Scientist: A tryptophan, the largest of side chains, sits just before the terminal histidine of our target, a sequence annotated as acetolactate synthase from Paracoccaceae.

The target sequence is: MMRFVPIMALAVCYGVTAQAGFPKVPSNQMFELFQEGVLDEADNGRVYYLGLIAPEIAKGARVGYEAANKDIDVLCEHYALAKAMVPKDGGTPAHEVIIRLMDRAVEYGEVNPAVRQYMGFFDISKGTCVWH

The starting nanobody is: QVQLVESGGGLVQAGGSLRLSCAASGSTSSFILMGWYRQAPGKQREVVATSVNGGPIHYADSVKGRFTISRDNDKNTVDLQMNNLKPEDTADYYCRAFRFGPSGKVLDYWGQGTQVTVSS

Here is the predicted structure of the unmutated complex.
């Protein structure tokens, strides 16, 4: 019954707070944007990258590998795909999406074995997210 | 400088086997993803198999049960054992290695390819 209440006070049970603009995912975890953009790769063309901080994937936390992969699938299909196909920079569409979940931010160029991460690589050339 | 060198391609009869090898030279760092992709004449490049550190091994549906990816992070190599080959497997096979670089750089390397031809 409360699914159709549009007002914020009455929509407390809604997951419509788009604070980061991310869709509701199967695990119900929340994300913080770390990095987002399109990369031009000489050997791979244009690739959309989405890097998210996801504290609940940490070792001993509640979101494990299988749940994280389901969340990544939704993030590709309902967030990254549209941005990759109509990039903000006005350039040509990307043909691949890369999504990284990490339990905390790491500096670029470093491998930090204490950081838990899960990644998805998707072909989007056919207008939907297909896992690599 | 990183270079990916594929080997092991060739001509094989349907039902036969080949093993592809890829070595990433010029890097002491391991890669997050190493994998195999293929492109048949007139078609787009498609995934065959990928190995992601901290993530899944993925196979294309058309190769599941017939192909096996294996990876050695110490040697920075990725191999593809291809069994029960079919004419539909005829393609150029490309090795890929992906990692993060400094200053927010994504380092995504691709090999030059090795040809696999499966005759009926």

Colleague: All structures and outcomes here are computed, from scores given to modelled interfaces, and none is measured. Numbering runs sequentially along each chain, without an antibody scheme. Replacements are always in the nanobody, and each step is compared with the parent sequence, the best so far. The starting design has no reliable pose.

Scientist: What do Phe98Leu and Asp108Lys do in CDR3?

Colleague: They give a poorer predicted binder. A ring is lost and a charge reversed, but neither version docks convincingly, so contacts cannot explain it.

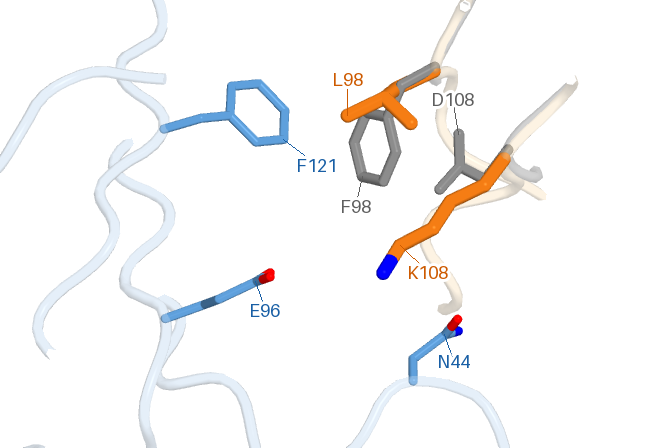
Phe98Leu and Asp108Lys near target Asn44, Glu96 and Phe121, with the old binder laid onto the new pose, old side chains gray, new ones orange and target residues blue. Dashes in these pictures mark polar contacts in a single prediction; only those that persist from model to model count as bonds in the text.

Scientist: And Phe98Ser with Pro102Asp, in the same loop?

Colleague: That pair is inferior by the score. Both positions turn polar, the placement stays uncertain, and the starting sequence remains the parent.

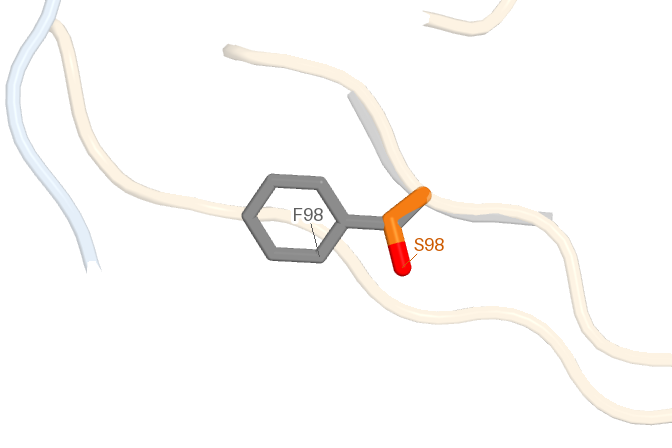
Phe98Ser, with the old binder laid onto the new pose and no target residue near enough to draw.

Scientist: What about Val106Pro, also in CDR3?

Colleague: It is superior by the score and becomes the parent sequence. A credible pose appears, with the proline against target Leu39 and Tyr49. Proline restricts the backbone, so it may hold the loop in a shape that suits this hydrophobic patch.

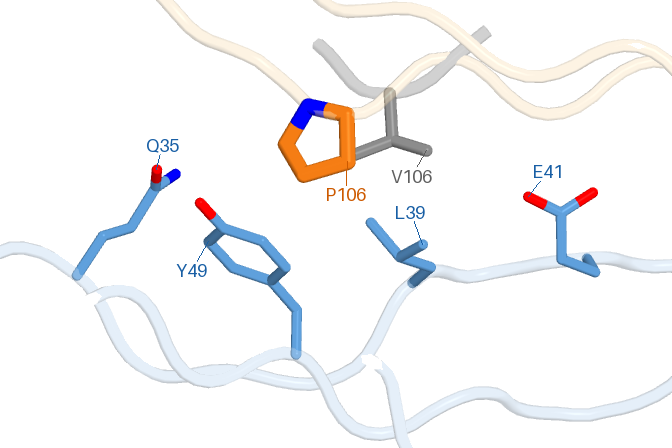
Val106Pro with target Gln35, Leu39, Glu41 and Tyr49.

Scientist: Suppose Pro106Tyr comes with Val52Gln in CDR2.

Colleague: The result is a far poorer predicted binder, with no dependable pose. In the parent, Val52 rests on target Phe121 and Pro106 on target Leu39 and Tyr49. Either a polar amide at the first patch or a bulky, less constrained residue at the second could be responsible.

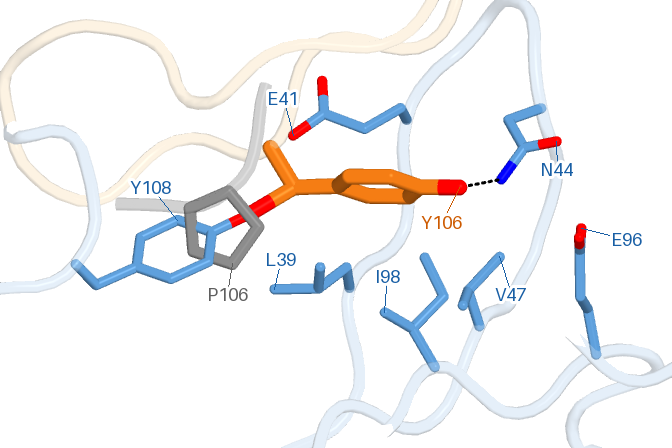
Pro106Tyr with target residues including Leu39, Glu41, Val47 and Ile98.

Scientist: How do His58Lys in CDR2 and Gly101Ala in CDR3 fare?

Colleague: They make a better predicted binder, and both are kept. His58 touches target His132 and hydrogen-bonds to the backbone of target Trp131 and His132. Lysine gives up those bonds and lies against both residues, as its long chain suits aromatic rings. Position 101 has no stable contact either way, though alanine might stiffen the loop, so the credit cannot be divided.

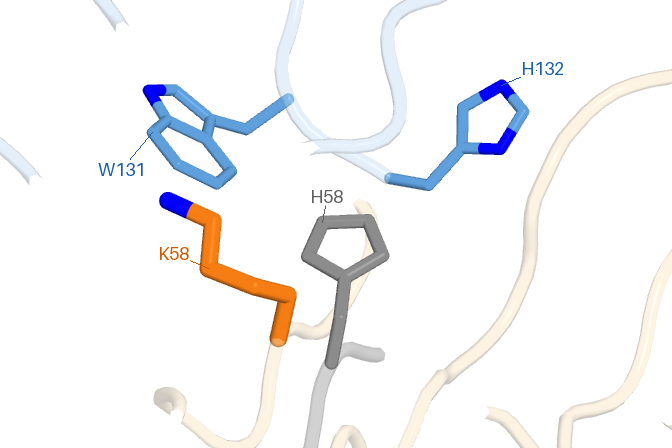
His58Lys with target Trp131 and His132.

Scientist: What happens with Asp108Gln alone?

Colleague: By the score it is inferior. Asp108 hydrogen-bonds to target Asn44 but sits near the like charge of target Glu96. Glutamine removes that repulsion and touches target Glu41, yet the bond goes, as do contacts from the nanobody's Arg45 and Trp110 to target Asp43. Those losses seem to outweigh the relief.

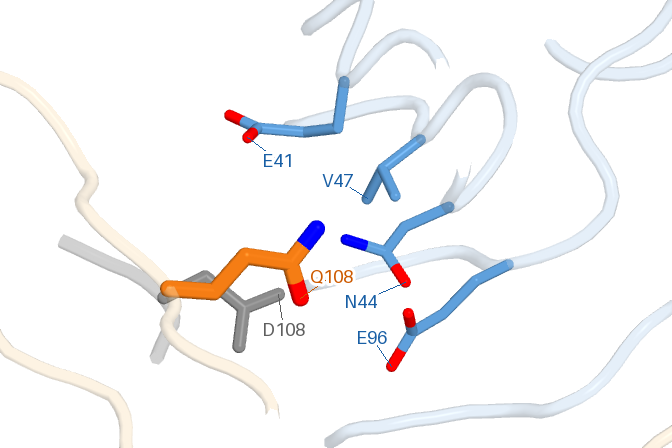
Asp108Gln with target Glu41, Asn44, Val47 and Glu96.

Scientist: Take Leu33Phe, Val52Trp and Phe100Trp, one in each CDR.

Colleague: Together they are far inferior by the score, and the pose becomes unreliable. The parent's Leu33 and Val52 share target Phe121, while its Phe100 meets target Tyr49, Arg100 and Met119. Three enlargements at occupied surfaces may overcrowd the interface.

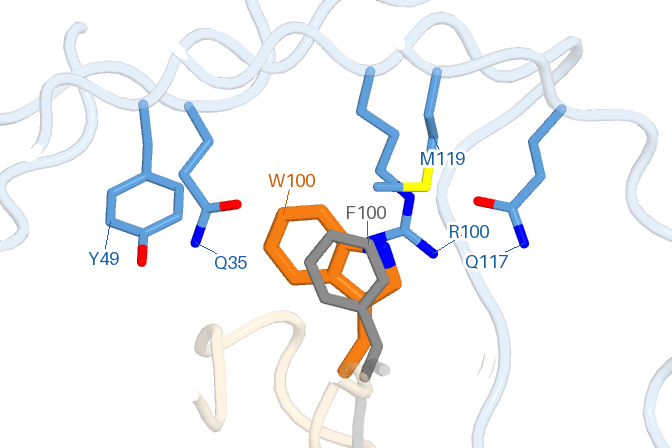
Phe100Trp with target Gln35, Tyr49, Arg100, Gln117 and Met119.

Scientist: And Ile32Leu in CDR1 with Gly54Phe in CDR2?

Colleague: This gives a poorer predicted binder. Leucine keeps isoleucine's contact with target Met119. Gly54 only grazes target Tyr65 and Tyr118, whereas phenylalanine reaches target Gln117. However, the nanobody's Val52 leaves target Phe121, and its Arg45 loses hydrogen bonds to target Asp43 and Asn44, perhaps too high a price for that contact.

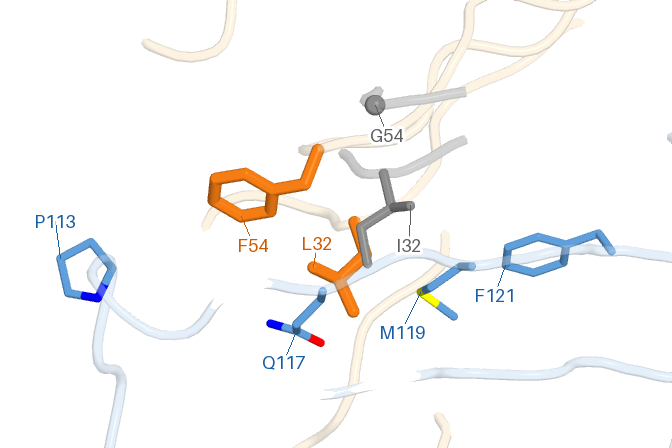
Gly54Phe and Ile32Leu with target Pro113, Gln117, Met119 and Phe121.

Scientist: What comes of Leu33Met in CDR1 and Gly104Leu in CDR3?

Colleague: The pair is superior by the score and is carried forward. Methionine stays on target Phe121. Gly104 has no lasting contact, but leucine settles against target Phe34 and Val106 and makes a backbone hydrogen bond to target Gln35. The nanobody's Val47 and Thr50 also reach target Trp131, and its Tyr37 bonds to the backbone of target His132, which Lys58 stops touching. The added hydrophobic packing plausibly helps, though neither replacement is tested alone.

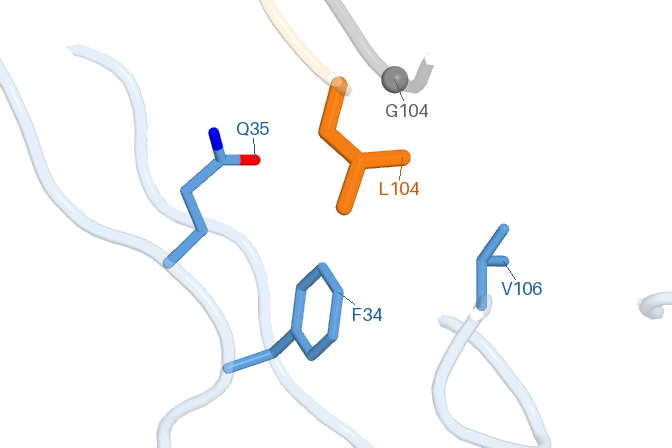
Gly104Leu with target Phe34, Gln35 and Val106.

Scientist: Then what of Phe98Leu with Leu104Ser?

Colleague: Predicted binding is far poorer, and no clear pose survives. The parent's Phe98 lies among target Ile98, Met119 and Phe121, and its Leu104 covers target Phe34 and Val106. Shrinking both probably strips too much nonpolar surface from CDR3.

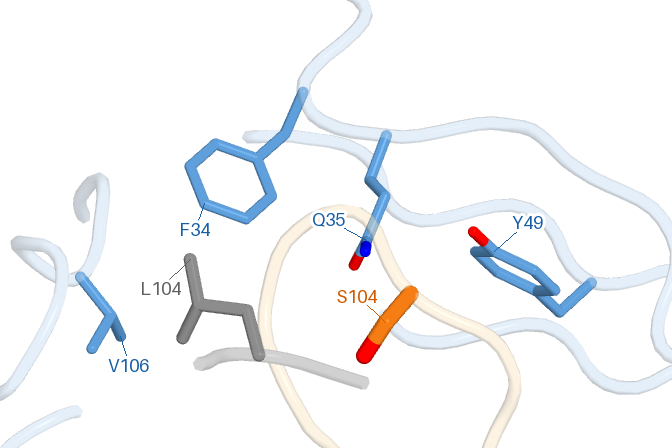
Leu104Ser laid onto the earlier design's pose, with target Phe34, Gln35, Tyr49 and Val106.

Scientist: How about Thr50Trp and Pro56Val in CDR2?

Colleague: That variant is far inferior by the score and cannot be placed with confidence. Thr50 sits against target Trp131, where another tryptophan may not fit. Pro56 rests on target Tyr65, and valine would give up its backbone constraint.

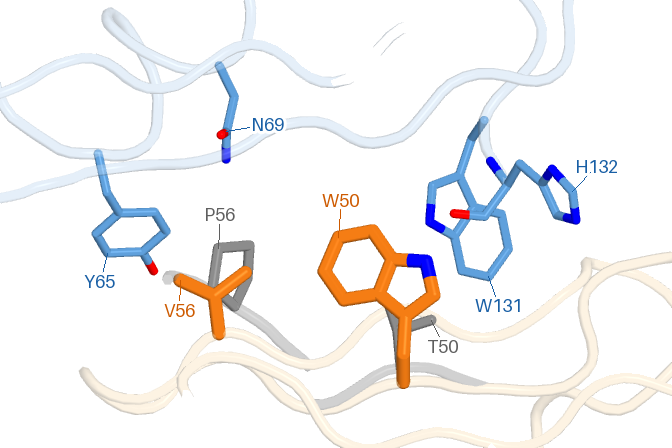
Thr50Trp and Pro56Val laid onto the earlier design's pose, with target Tyr65, Asn69, Trp131 and His132.

Scientist: What do Arg96Phe and Phe98Tyr do in CDR3?

Colleague: They yield a much poorer predicted binder, without a trustworthy pose. The nanobody's Arg96 touches target Phe121 and forms a salt bridge with target Glu96, which phenylalanine cannot do. Tyrosine adds a hydroxyl among target Ile98, Met119 and Phe121. Either change could leave a polar group without a partner.

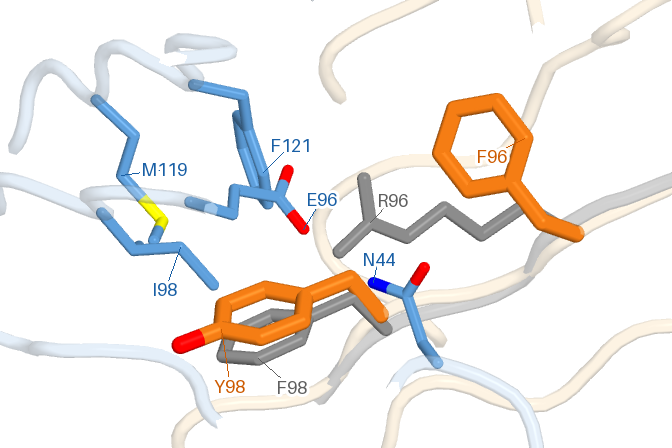
Phe98Tyr and Arg96Phe laid onto the earlier design's pose, with target Asn44, Glu96, Ile98, Met119 and Phe121.

Scientist: And Gly54Ser together with Pro106Ile?

Colleague: The score rates them far inferior, and the docking is again uncertain. Gly54 just brushes target Tyr65, Gln117 and Tyr118, while Pro106 lies on target Leu39 and Tyr49. Isoleucine is hydrophobic too, hinting that proline's shape matters, but the serine may share the blame.

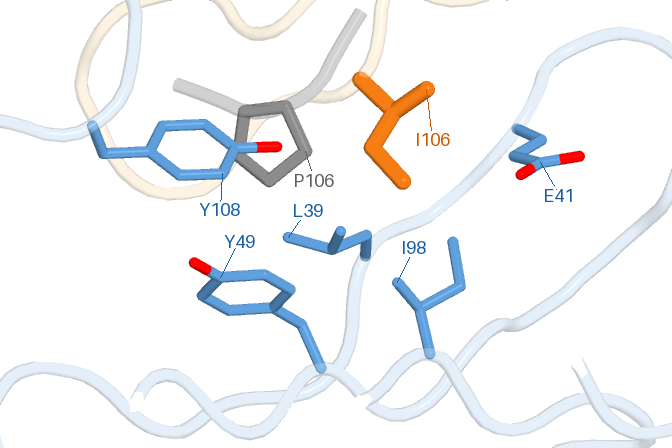
Pro106Ile with target Leu39, Glu41, Tyr49, Ile98 and Tyr108.

Scientist: What about Asn53Ile, Gly54Phe and Phe100Leu?

Colleague: The three give a better predicted binder and enter the parent sequence. The pose shifts, and Phe54 now nestles among target Val111, Pro113, Gln117, Tyr118 and Met119, with a backbone-to-backbone hydrogen bond to the last. Position 53 stays marginal, moving from target Gln117 to Val111 and Met119. Position 100 trades target Arg100 and Met119 for Tyr49 and Tyr108. The nanobody's Tyr37 and Thr50 now hydrogen-bond to target His132, while its Val47 leaves that end of the target.

Gly54Phe also appears in a losing pair, so its value seems to depend on context. The smaller Leu100 may allow the shift that seats the ring.

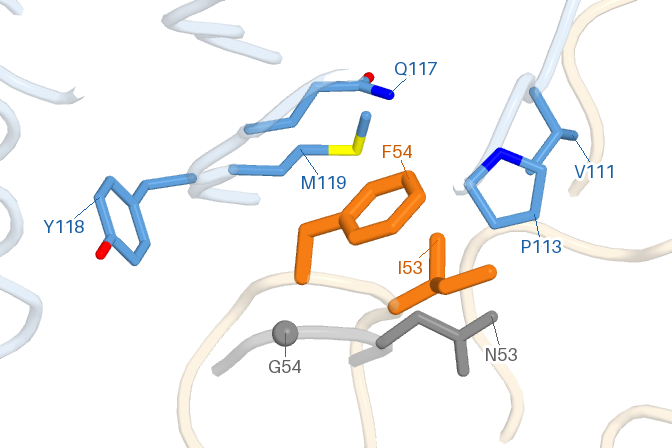
Gly54Phe and Asn53Ile with target Val111, Pro113, Gln117, Tyr118 and Met119.

Scientist: How do Ser30Ile in CDR1 and Pro102Ala in CDR3 compare?

Colleague: They are superior by the score, and both stay. Serine hardly reaches target Val111, whereas isoleucine packs against it, a natural hydrophobic match. Ala102 skims target Tyr108 and Gly109, where proline has no regular contact. The nanobody's Phe98 also gains target Leu39, and its Lys105 bonds to the backbone of target Asp40, so CDR3 may be settling differently.

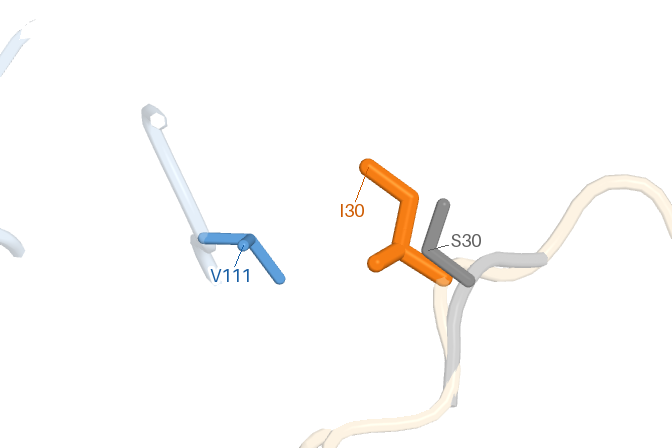
Ser30Ile with target Val111.

Scientist: And Ile32Leu with Met33Val, both in CDR1?

Colleague: That is a far poorer predicted binder. The two positions still touch target Met119 and Phe121, respectively. But the nanobody's Phe98 loses target Leu39 and Phe121, and its Ala101 loses a backbone hydrogen bond to target Tyr108. New contacts, from Leu104 to target Tyr108 and from Pro106 to target Leu39 and Asp40, apparently fail to compensate. These CDR1 side chains may help position CDR3.

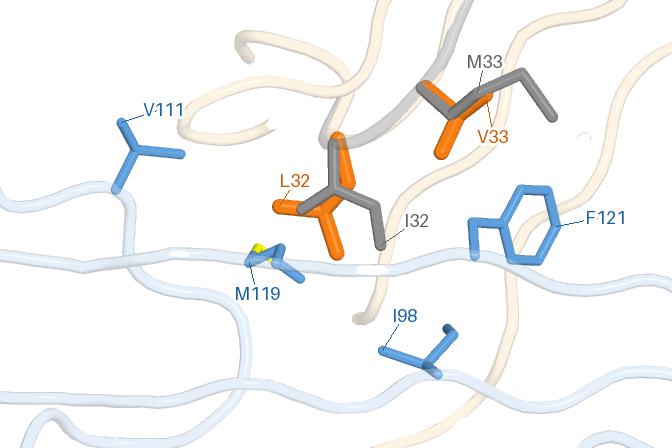
Ile32Leu and Met33Val with target Ile98, Val111, Met119 and Phe121.

Scientist: Which design comes out best overall?

Colleague: The parent sequence that gains Ser30Ile and Pro102Ala. It also carries Leu33Met, Asn53Ile, Gly54Phe, His58Lys, Phe100Leu, Gly101Ala, Gly104Leu and Val106Pro. It is a far better predicted binder than the start, with a confidently modelled interface.

Its sequence is: QVQLVESGGGLVQAGGSLRLSCAASGSTSIFIMMGWYRQAPGKQREVVATSVIFGPIKYADSVKGRFTISRDNDKNTVDLQMNNLKPEDTADYYCRAFRLAASLKPLDYWGQGTQVTVSS

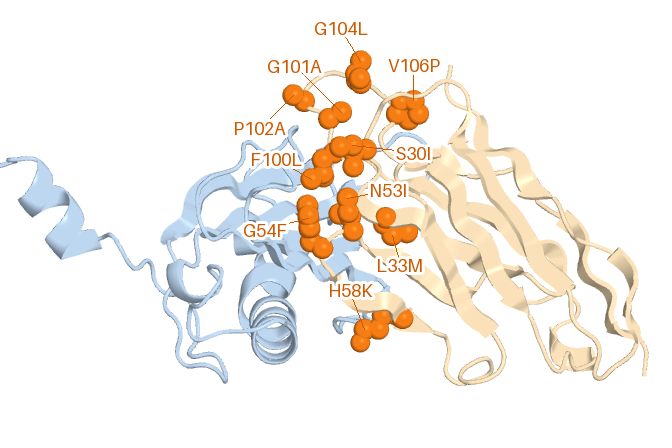
The whole final complex, with the target pale blue, the binder pale orange and side chains that differ from the start as orange spheres.

Scientist: So what does this target want from a binder?

Colleague: The predictions favor closely fitted hydrophobic side chains across its strands and neighboring loop. The nanobody's Phe98 covers target Leu39, Val47, Ile98 and Phe121, with Met33 also on Phe121. Its Ile32, Val52 and Phe54 gather around target Met119, Ile30 meets target Val111, and Leu100 meets target Tyr49 and Tyr108.

Around this patch they favor specific partners: Arg96 for target Glu96, hydrogen bonds from Tyr37 and Thr50 to target His132, and Pro56 and Lys58 against target Trp131. They also favor keeping Asp108 despite the nearby like charge, and Pro106, possibly for loop shape, since it has no steady contact in the final model.

They disfavor crowding occupied positions with larger rings, making hydrophobic contacts polar, removing the salt bridge and reshaping the side chains at 32 and 33. Most of those warnings come from combined replacements, so the blame at any single position remains an inference.